# A nanobody against a Zobellviridae coil-containing protein

Our target was a coil-containing protein from an unclassified Zobellviridae virus, possibly just one domain of it. The site lay mostly across strands and their adjoining loops, mixing hydrophobic and charged side chains.

Here is the target: MSTVYILNRTRLIGENLEMHTRSTQAVCTELDIAHREMMERVADEIGRLARKGAREIYTTPLASNGNGIVIHYDDDEGVPMECYYQISTRELISE

And here is the starting binder, a 124-residue nanobody: QVQLQESGGGLVQTGGSLRLSCKASGRTSGLLKMAWSRQAPGKQREFVASILWDGGSTYYSGSVKGRFTVSRDNAKETVYLQMNDLKPEDSAVYYCAALVYLISGGDFRLETYWGRGTQVTVSS

Predicted structure:
């Protein structure tokens, strides 16, 4: 068995807490690689949000273990929003 | 799982005030954000107010801004909605909602839980 690290992103859509999209951003064989991918994708997302008119953009840890980041922002209508990045683990089963 | 229980609803005259409470119980360690929504008969549920669990940042719909205040007591795992200057159009069932992150089998998920609601009726 081998461990893989999956970077996921979840974006909230509006103030309705039930509306969100989730997508896998990367599948990595080492945790350090997953952290680097997370930081790069967070930086890219901050740039995207700013270009779409988001303001008051900041980040906080999602969990104490360094495996998650929350991007907080106000959208172009002033609605507070969150975008979550999180590294999950899986075991690959092989023979 | 998270369970939410609203309380504090009732009948009040126009211009009056009420304070709603919503207690969260169960697996609350992943609590991220709580919100109030409301639904009048024959209408769609609409957003009222939200509060970020960490840091306490608040947001209000335009129809209640300046009249309603959302707050939290993290130690009691409770969110409050202070409703002032109530109007007949504020009459509705008020629902509490919570956004919670869960880690299950190494997987991160966001889940939304809803309370059963509490009736607020504002008479003229």
């Amino acid at each position: 068995m081998s461990t893989v690290y999956i970077l996921n992103r979840t974006r909230l859509i509006g103030e309705n807490l039930e509306m969100h999209t989730r997508s896998t951003q990367a599948v990595c064989t080492e945790l350090d690689i997953a952290h680097r991918e997370m930081m790069e994708r967070v930086a890219d997302e901050i740039g995207r949000l700013a270009r779409k008119g988001a303001r008051e953009i900041y980040t906080t840890p999602l969990a104490s273990n360094g495996n998650g980041i929350v991007i907080h922002y106000d959208d172009d209508e002033g609605v507070p929003m969150e975008c979550y990045y999180q590294i999950s683990t899986r075991e690959l089963i092989s023979e | 799982q998270v369970q939410l229980q609203e309380s504090g609803g009732g009948l009040v005259q126009t211009g009056g005030s009420l304070r709603l409470s919503c207690k969260a119980s169960g697996r609350t360690s992943g609590l991220l954000k709580m919100a109030w929504s409301r639904q009048a008969p024959g209408k769609q549920r609409e957003f009222v107010a939200s509060i970020l669990w960490d840091g306490g940042s608040t947001y209000y719909s335009g129809s209640v801004k300046g009249r309603f205040t959302v707050s939290r007591d993290n130690a009691k795992e409770t969110v409050y909605l202070q409703m002032n200057d109530l109007k007949p159009e504020d009459s509705a069932v008020y629902y509490c909602a919570a956004l919670v992150y869960l880690i299950s089998g190494g997987d991160f998920r966001l889940e939304t839980y809803w309370g059963r609601g509490t009736q607020v009726t504002v008479s003229s």

Numbering ran sequentially along each chain, with no antibody scheme. All structures and binding outcomes were model predictions, and experiments might show otherwise. Each mutant was built on the best design so far, the incumbent, and compared with it. Changes always refer to the binder.

## CDR3 and its neighbouring loops

With S104→D + F108→S in CDR3, the binder was predicted to outperform the start, and it became the incumbent. F108 had rested against target L62 and Q86, its backbone hydrogen-bonding to target R22; the serine's backbone bonded to Q86 instead. Binder R45 gained a salt bridge to target E18, while binder T112 left that glutamate. Position 104 had no lasting contact either way, but the pairing left the credit unassigned.

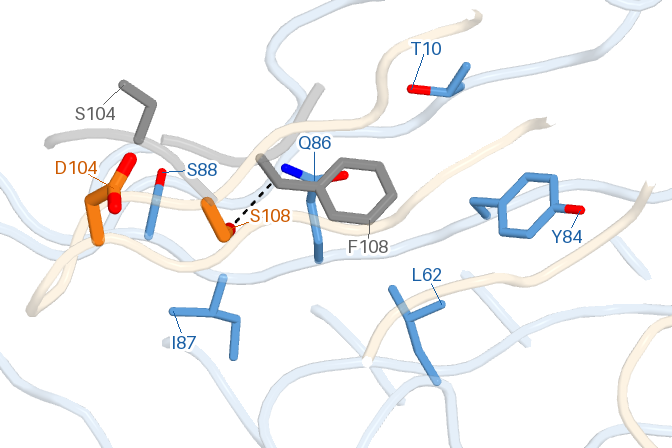
F108→S + S104→D near target L62, Q86 and S88, with old side chains gray, new ones orange and target residues blue. Here and below, any dashes link polar atoms that lie close in one sampled model; the text follows the consensus of the predictions, so the two can differ.

Once L32→M + L52→I entered CDR1 and CDR2, expected binding fell sharply. L32 had touched target L62 and Y84, whereas methionine kept only L62. Isoleucine settled against target H72, which L52 had merely grazed, and binder S108 lost its bond to Q86. Perhaps leucine's branched shape suited position 32 better.

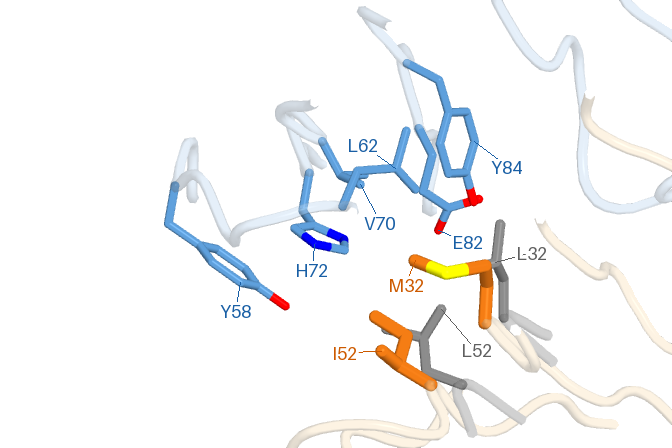
L32→M + L52→I with target L62, H72 and Y84.

Let's talk about G55→D + D107→Y. It helped predicted binding, and both changes were carried forward. In CDR3, tyrosine gave up aspartate's salt bridge to target R90 but still lay against that arginine, as aromatic rings often do. Binder S108 traded its backbone bond to target Q86 for a bond to the backbone of target I87. Position 55, in CDR2, stayed clear of the target, though it may have contributed indirectly.

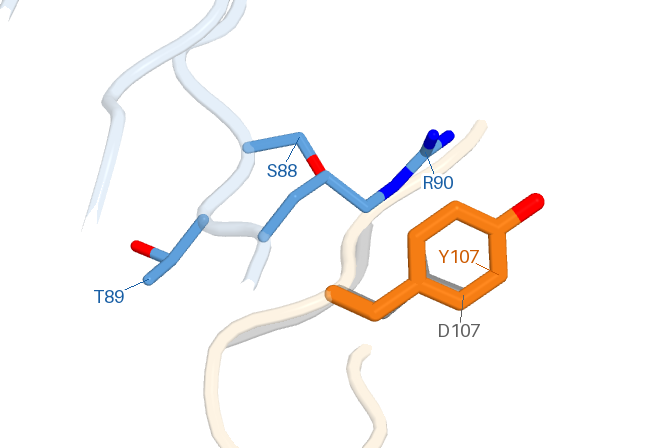
D107→Y beside target S88, T89 and R90.

With L32→N + Y101→F, the modelled binder fell far behind the incumbent and could not be placed reliably. L32 had covered target L62 and Y84, and Y101, in CDR3, had met target L62, A63 and Q86. A polar amide on that greasy patch could have been responsible, as could the missing tyrosine hydroxyl.

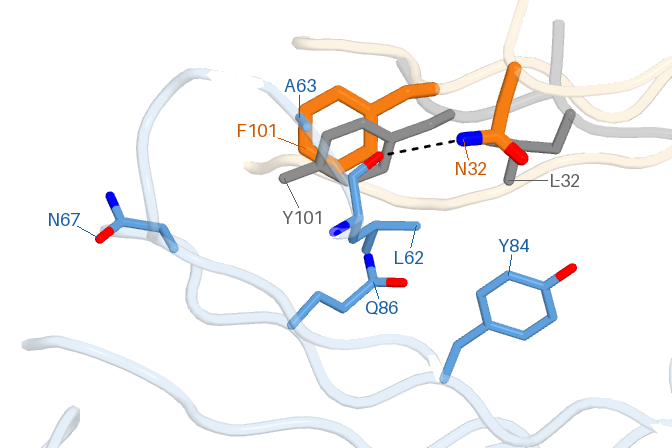
Y101→F + L32→N near target L62, A63, Y84 and Q86.

## Around the target's Q86–S88 strand

For Y101→L + S108→F, binding was expected to drop steeply. No dependable pose emerged. In the incumbent, S108 hydrogen-bonded to target Q86, the I87 backbone and, through its own backbone, S88. Phenylalanine offered no hydroxyl for that network, and leucine removed the ring from target L62 and A63.

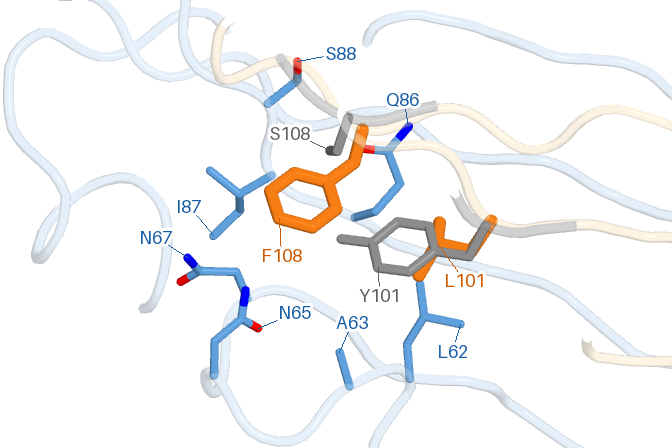
S108→F + Y101→L laid onto the earlier pose, near target L62, A63 and Q86–S88.

Now take L99→V + S108→G, which hurt predicted binding badly. The binding position again became uncertain. L99, in CDR3, had reached target L17 and Y84, and valine may have been too short. Glycine also removed serine's hydroxyl and probably loosened the loop.

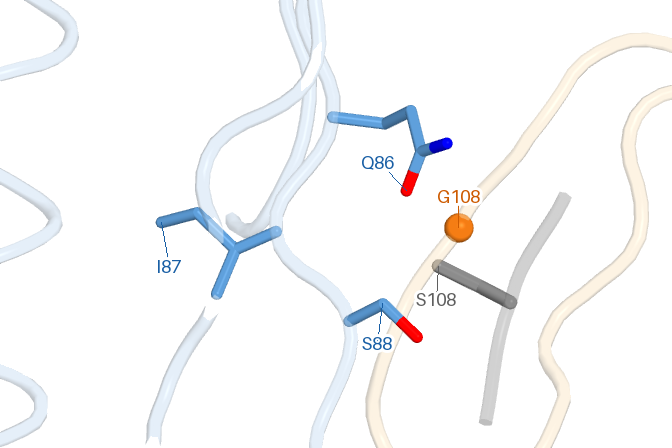
S108→G laid onto the earlier pose, beside target Q86, I87 and S88.

With L52→V + S108→T, the binder was computed to do far worse than the incumbent. Valine only brushed target E82, where leucine had made firm contact. Threonine kept the bond to the target I87 backbone, but held Q86 through its own backbone and lost S88. A new hydrogen bond from binder Y107 to target R90 apparently did not compensate.

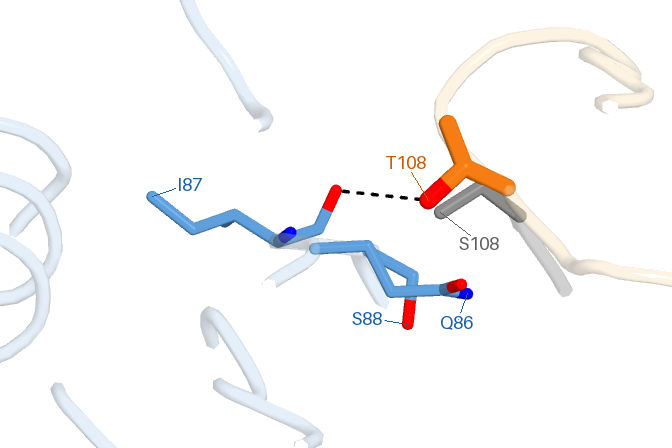
S108→T beside target Q86, I87 and S88.

Once L99→R + Y101→G came in, expected binding plunged. The complex could not be modelled with confidence. Arginine put a charge where leucine had met target L17 and Y84, and glycine stripped away the ring covering target L62 and A63. Either could have been costly.

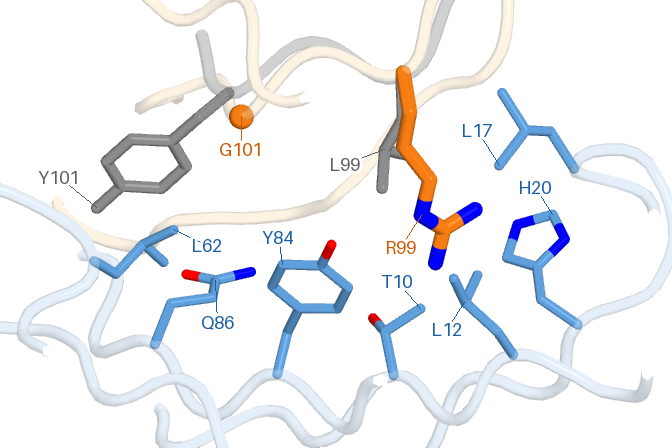
L99→R + Y101→G laid onto the earlier pose, near target L17, L62 and Y84.

What about S108→F by itself? It severely hurt predicted binding. With no trustworthy pose to inspect, I could only infer that a bulky ring disrupted serine's bonds along target Q86–S88. The starting binder had carried this very phenylalanine, so its fit probably depended on the changes made since.

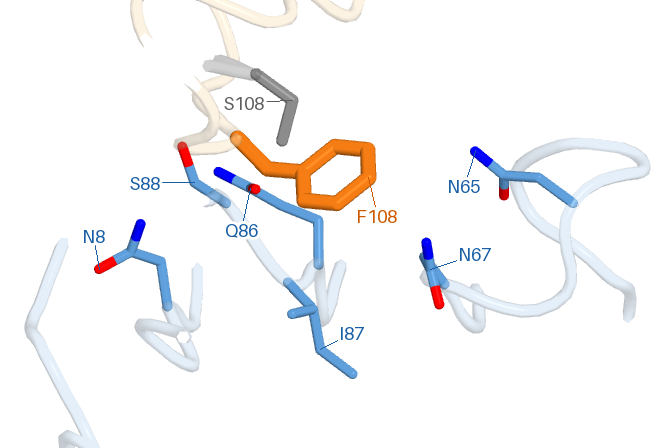
S108→F laid onto the earlier pose, near target N65, N67 and Q86–S88.

## CDR1, CDR2 and the base of CDR3

With Y59→F + A98→Y, the binder was predicted to trail the incumbent by a wide margin. Its placement was unresolved. Y59, in CDR2, had lain against target E15, V79 and P80, while A98, in CDR3, had just skimmed target L17. Crowding at 98 was plausible, but so was a cost from losing the hydroxyl at 59.

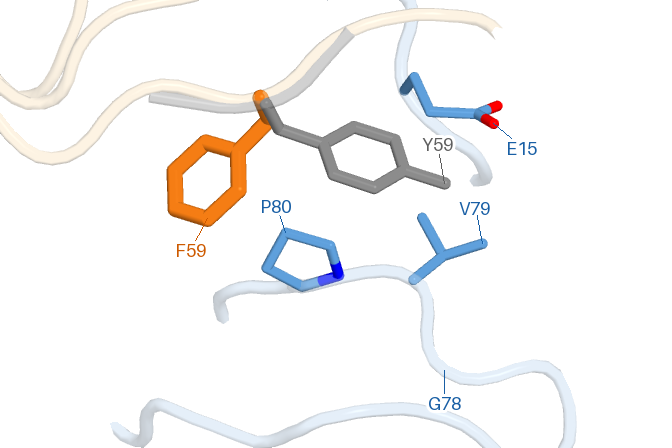
Y59→F laid onto the earlier pose, near target E15, V79 and P80.

Once L31→I entered CDR1, expected binding rose, and this mutant became the incumbent. Neither side chain kept contact with the target, and binder T112 actually lost its hydrogen bond to the target L17 backbone. The contacts did not explain the gain; a subtle reshaping of CDR1 was one possibility.

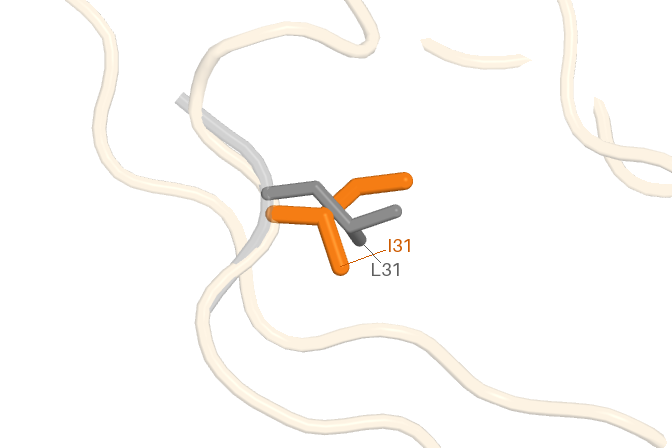
L31→I, with no target residue close enough to be drawn.

Let's turn to K33→Y, also in CDR1. It hurt predicted binding greatly, and no convincing pose remained. Lysine had done double duty, lying against target L17 and E82 while forming a salt bridge with E82. A broad, neutral ring presumably could not replace that slender, charged side chain.

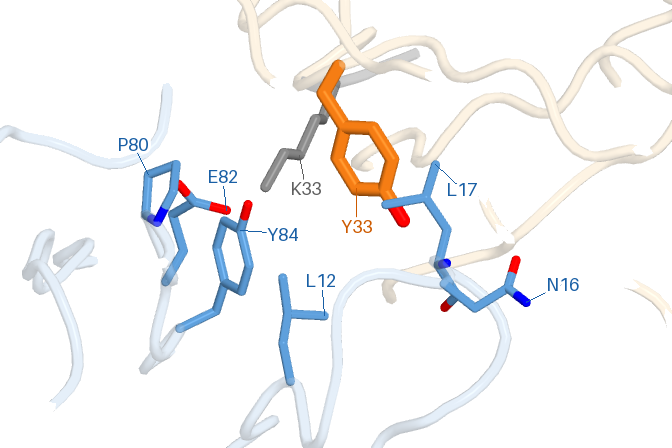
K33→Y laid onto the earlier pose, near target L17, E82 and Y84.

With L52→F + Y59→R, the modelled binder did much worse than the incumbent. Phenylalanine kept target H72 and added E82, and binder L99 regained target L17. Arginine hydrogen-bonded to target Y58 and kept P80, but left E15 and V79. The new contacts may have been worth less than tyrosine's flat cover.

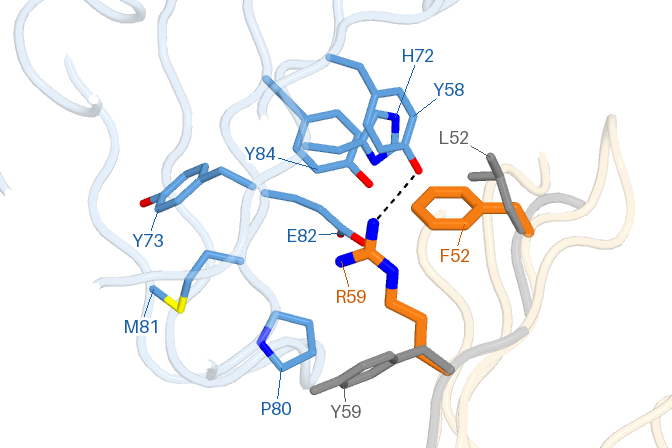
Y59→R + L52→F with target Y58, H72, P80 and E82, the old binder laid onto the new pose.

With L99→I alone, binding was expected to decrease drastically. The binder no longer found a reliable position. Leucine had leaned on target Y84, and isoleucine is equally large and greasy but branches nearer the backbone. That suggested shape mattered here, consistent with the valine and arginine mutants.

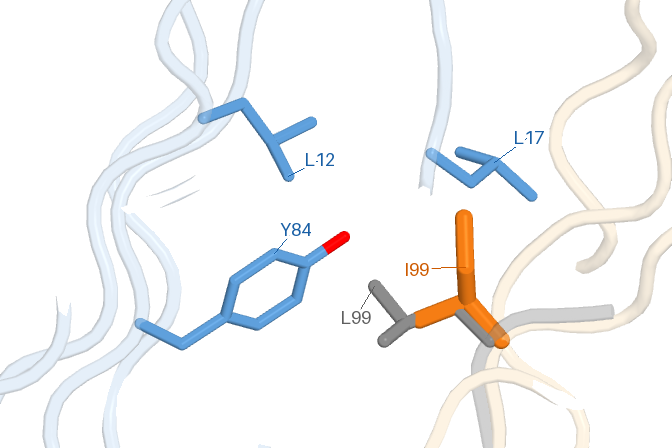
L99→I laid onto the earlier pose, near target L12, L17 and Y84.

## The target's L62 patch and nearby arginines

Consider Y101→L + Y107→L. It cost a great deal of predicted binding. L101 kept target L62 but lost A63, and L107 still touched target R90. Binder L110 lost its backbone bond to target R22 and met Q86, while binder S108 and T112 regained bonds to target Q86 and L17, respectively. Leucines may have covered these surfaces less well than rings.

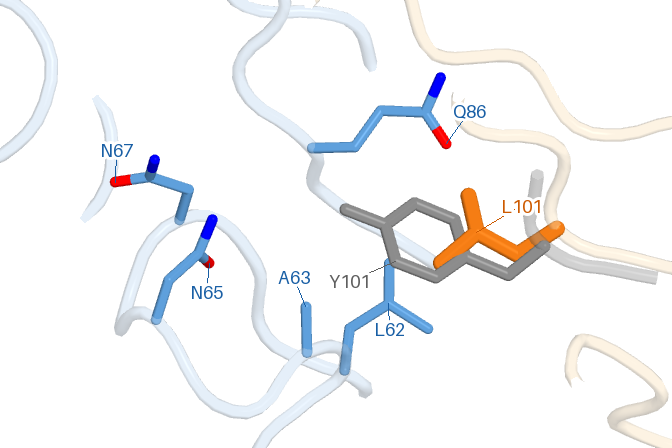
Y101→L near target L62, A63 and Q86.

With L32→V + E111→D, the binder was predicted to underperform the incumbent. The shorter valine kept target Y84 but lost L62. In CDR3, aspartate formed a salt bridge with target R22, which glutamate had hardly reached, and binder T112 recovered its bond to the target L17 backbone. As with methionine, covering only part of the L62–Y84 patch may have been the drawback.

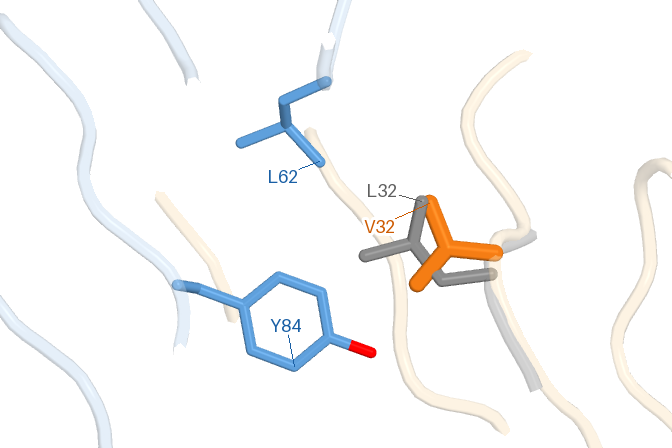
L32→V beside target L62 and Y84.

## The interface as a whole

The best design carried L31→I + G55→D + S104→D + D107→Y + F108→S. It was predicted to bind far better than the start, with a confidently modelled interface.

Here is its sequence: QVQLQESGGGLVQTGGSLRLSCKASGRTSGILKMAWSRQAPGKQREFVASILWDDGSTYYSGSVKGRFTVSRDNAKETVYLQMNDLKPEDSAVYYCAALVYLIDGGYSRLETYWGRGTQVTVSS

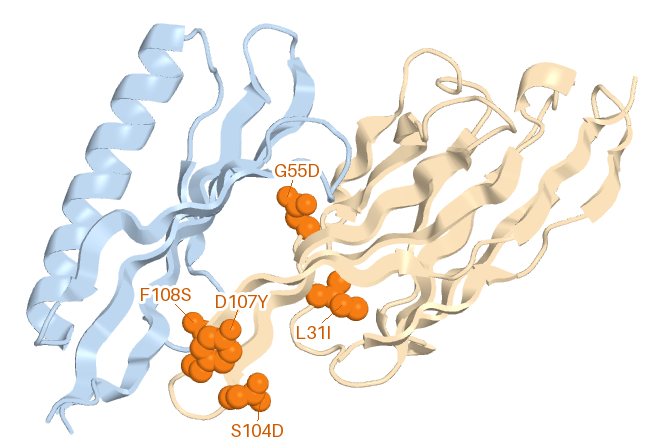
The whole final complex, with the target pale blue, the binder pale orange and side chains that differ from the start as orange spheres.

So what did this target want? The clearest predictions, from single changes, favored lysine at binder 33 against target E82, leucine at 99 against target Y84, and serine over phenylalanine at 108 along target Q86–S88. They also favored isoleucine at 31, away from the interface.

Less directly, paired changes favored leucine at 32 spanning target L62 and Y84, and leucine at 52 beside target H72. They pointed to tyrosines at 59 over target V79 and P80, at 101 over L62 and A63, and at 107 against R90. Binder G106 and L110 supplied backbone bonds to target T89 and R22, while framework R45, F47 and W114 met the target's E15–E18 loop, though none of these was varied.

The predictions argued against bulk at 108, losing the charge at 33, and assuming that similar hydrophobic residues were interchangeable. Extra hydrogen bonds and salt bridges appeared in several losing mutants, so the models seemed to favor preserving a close fit over adding polar contacts at its expense.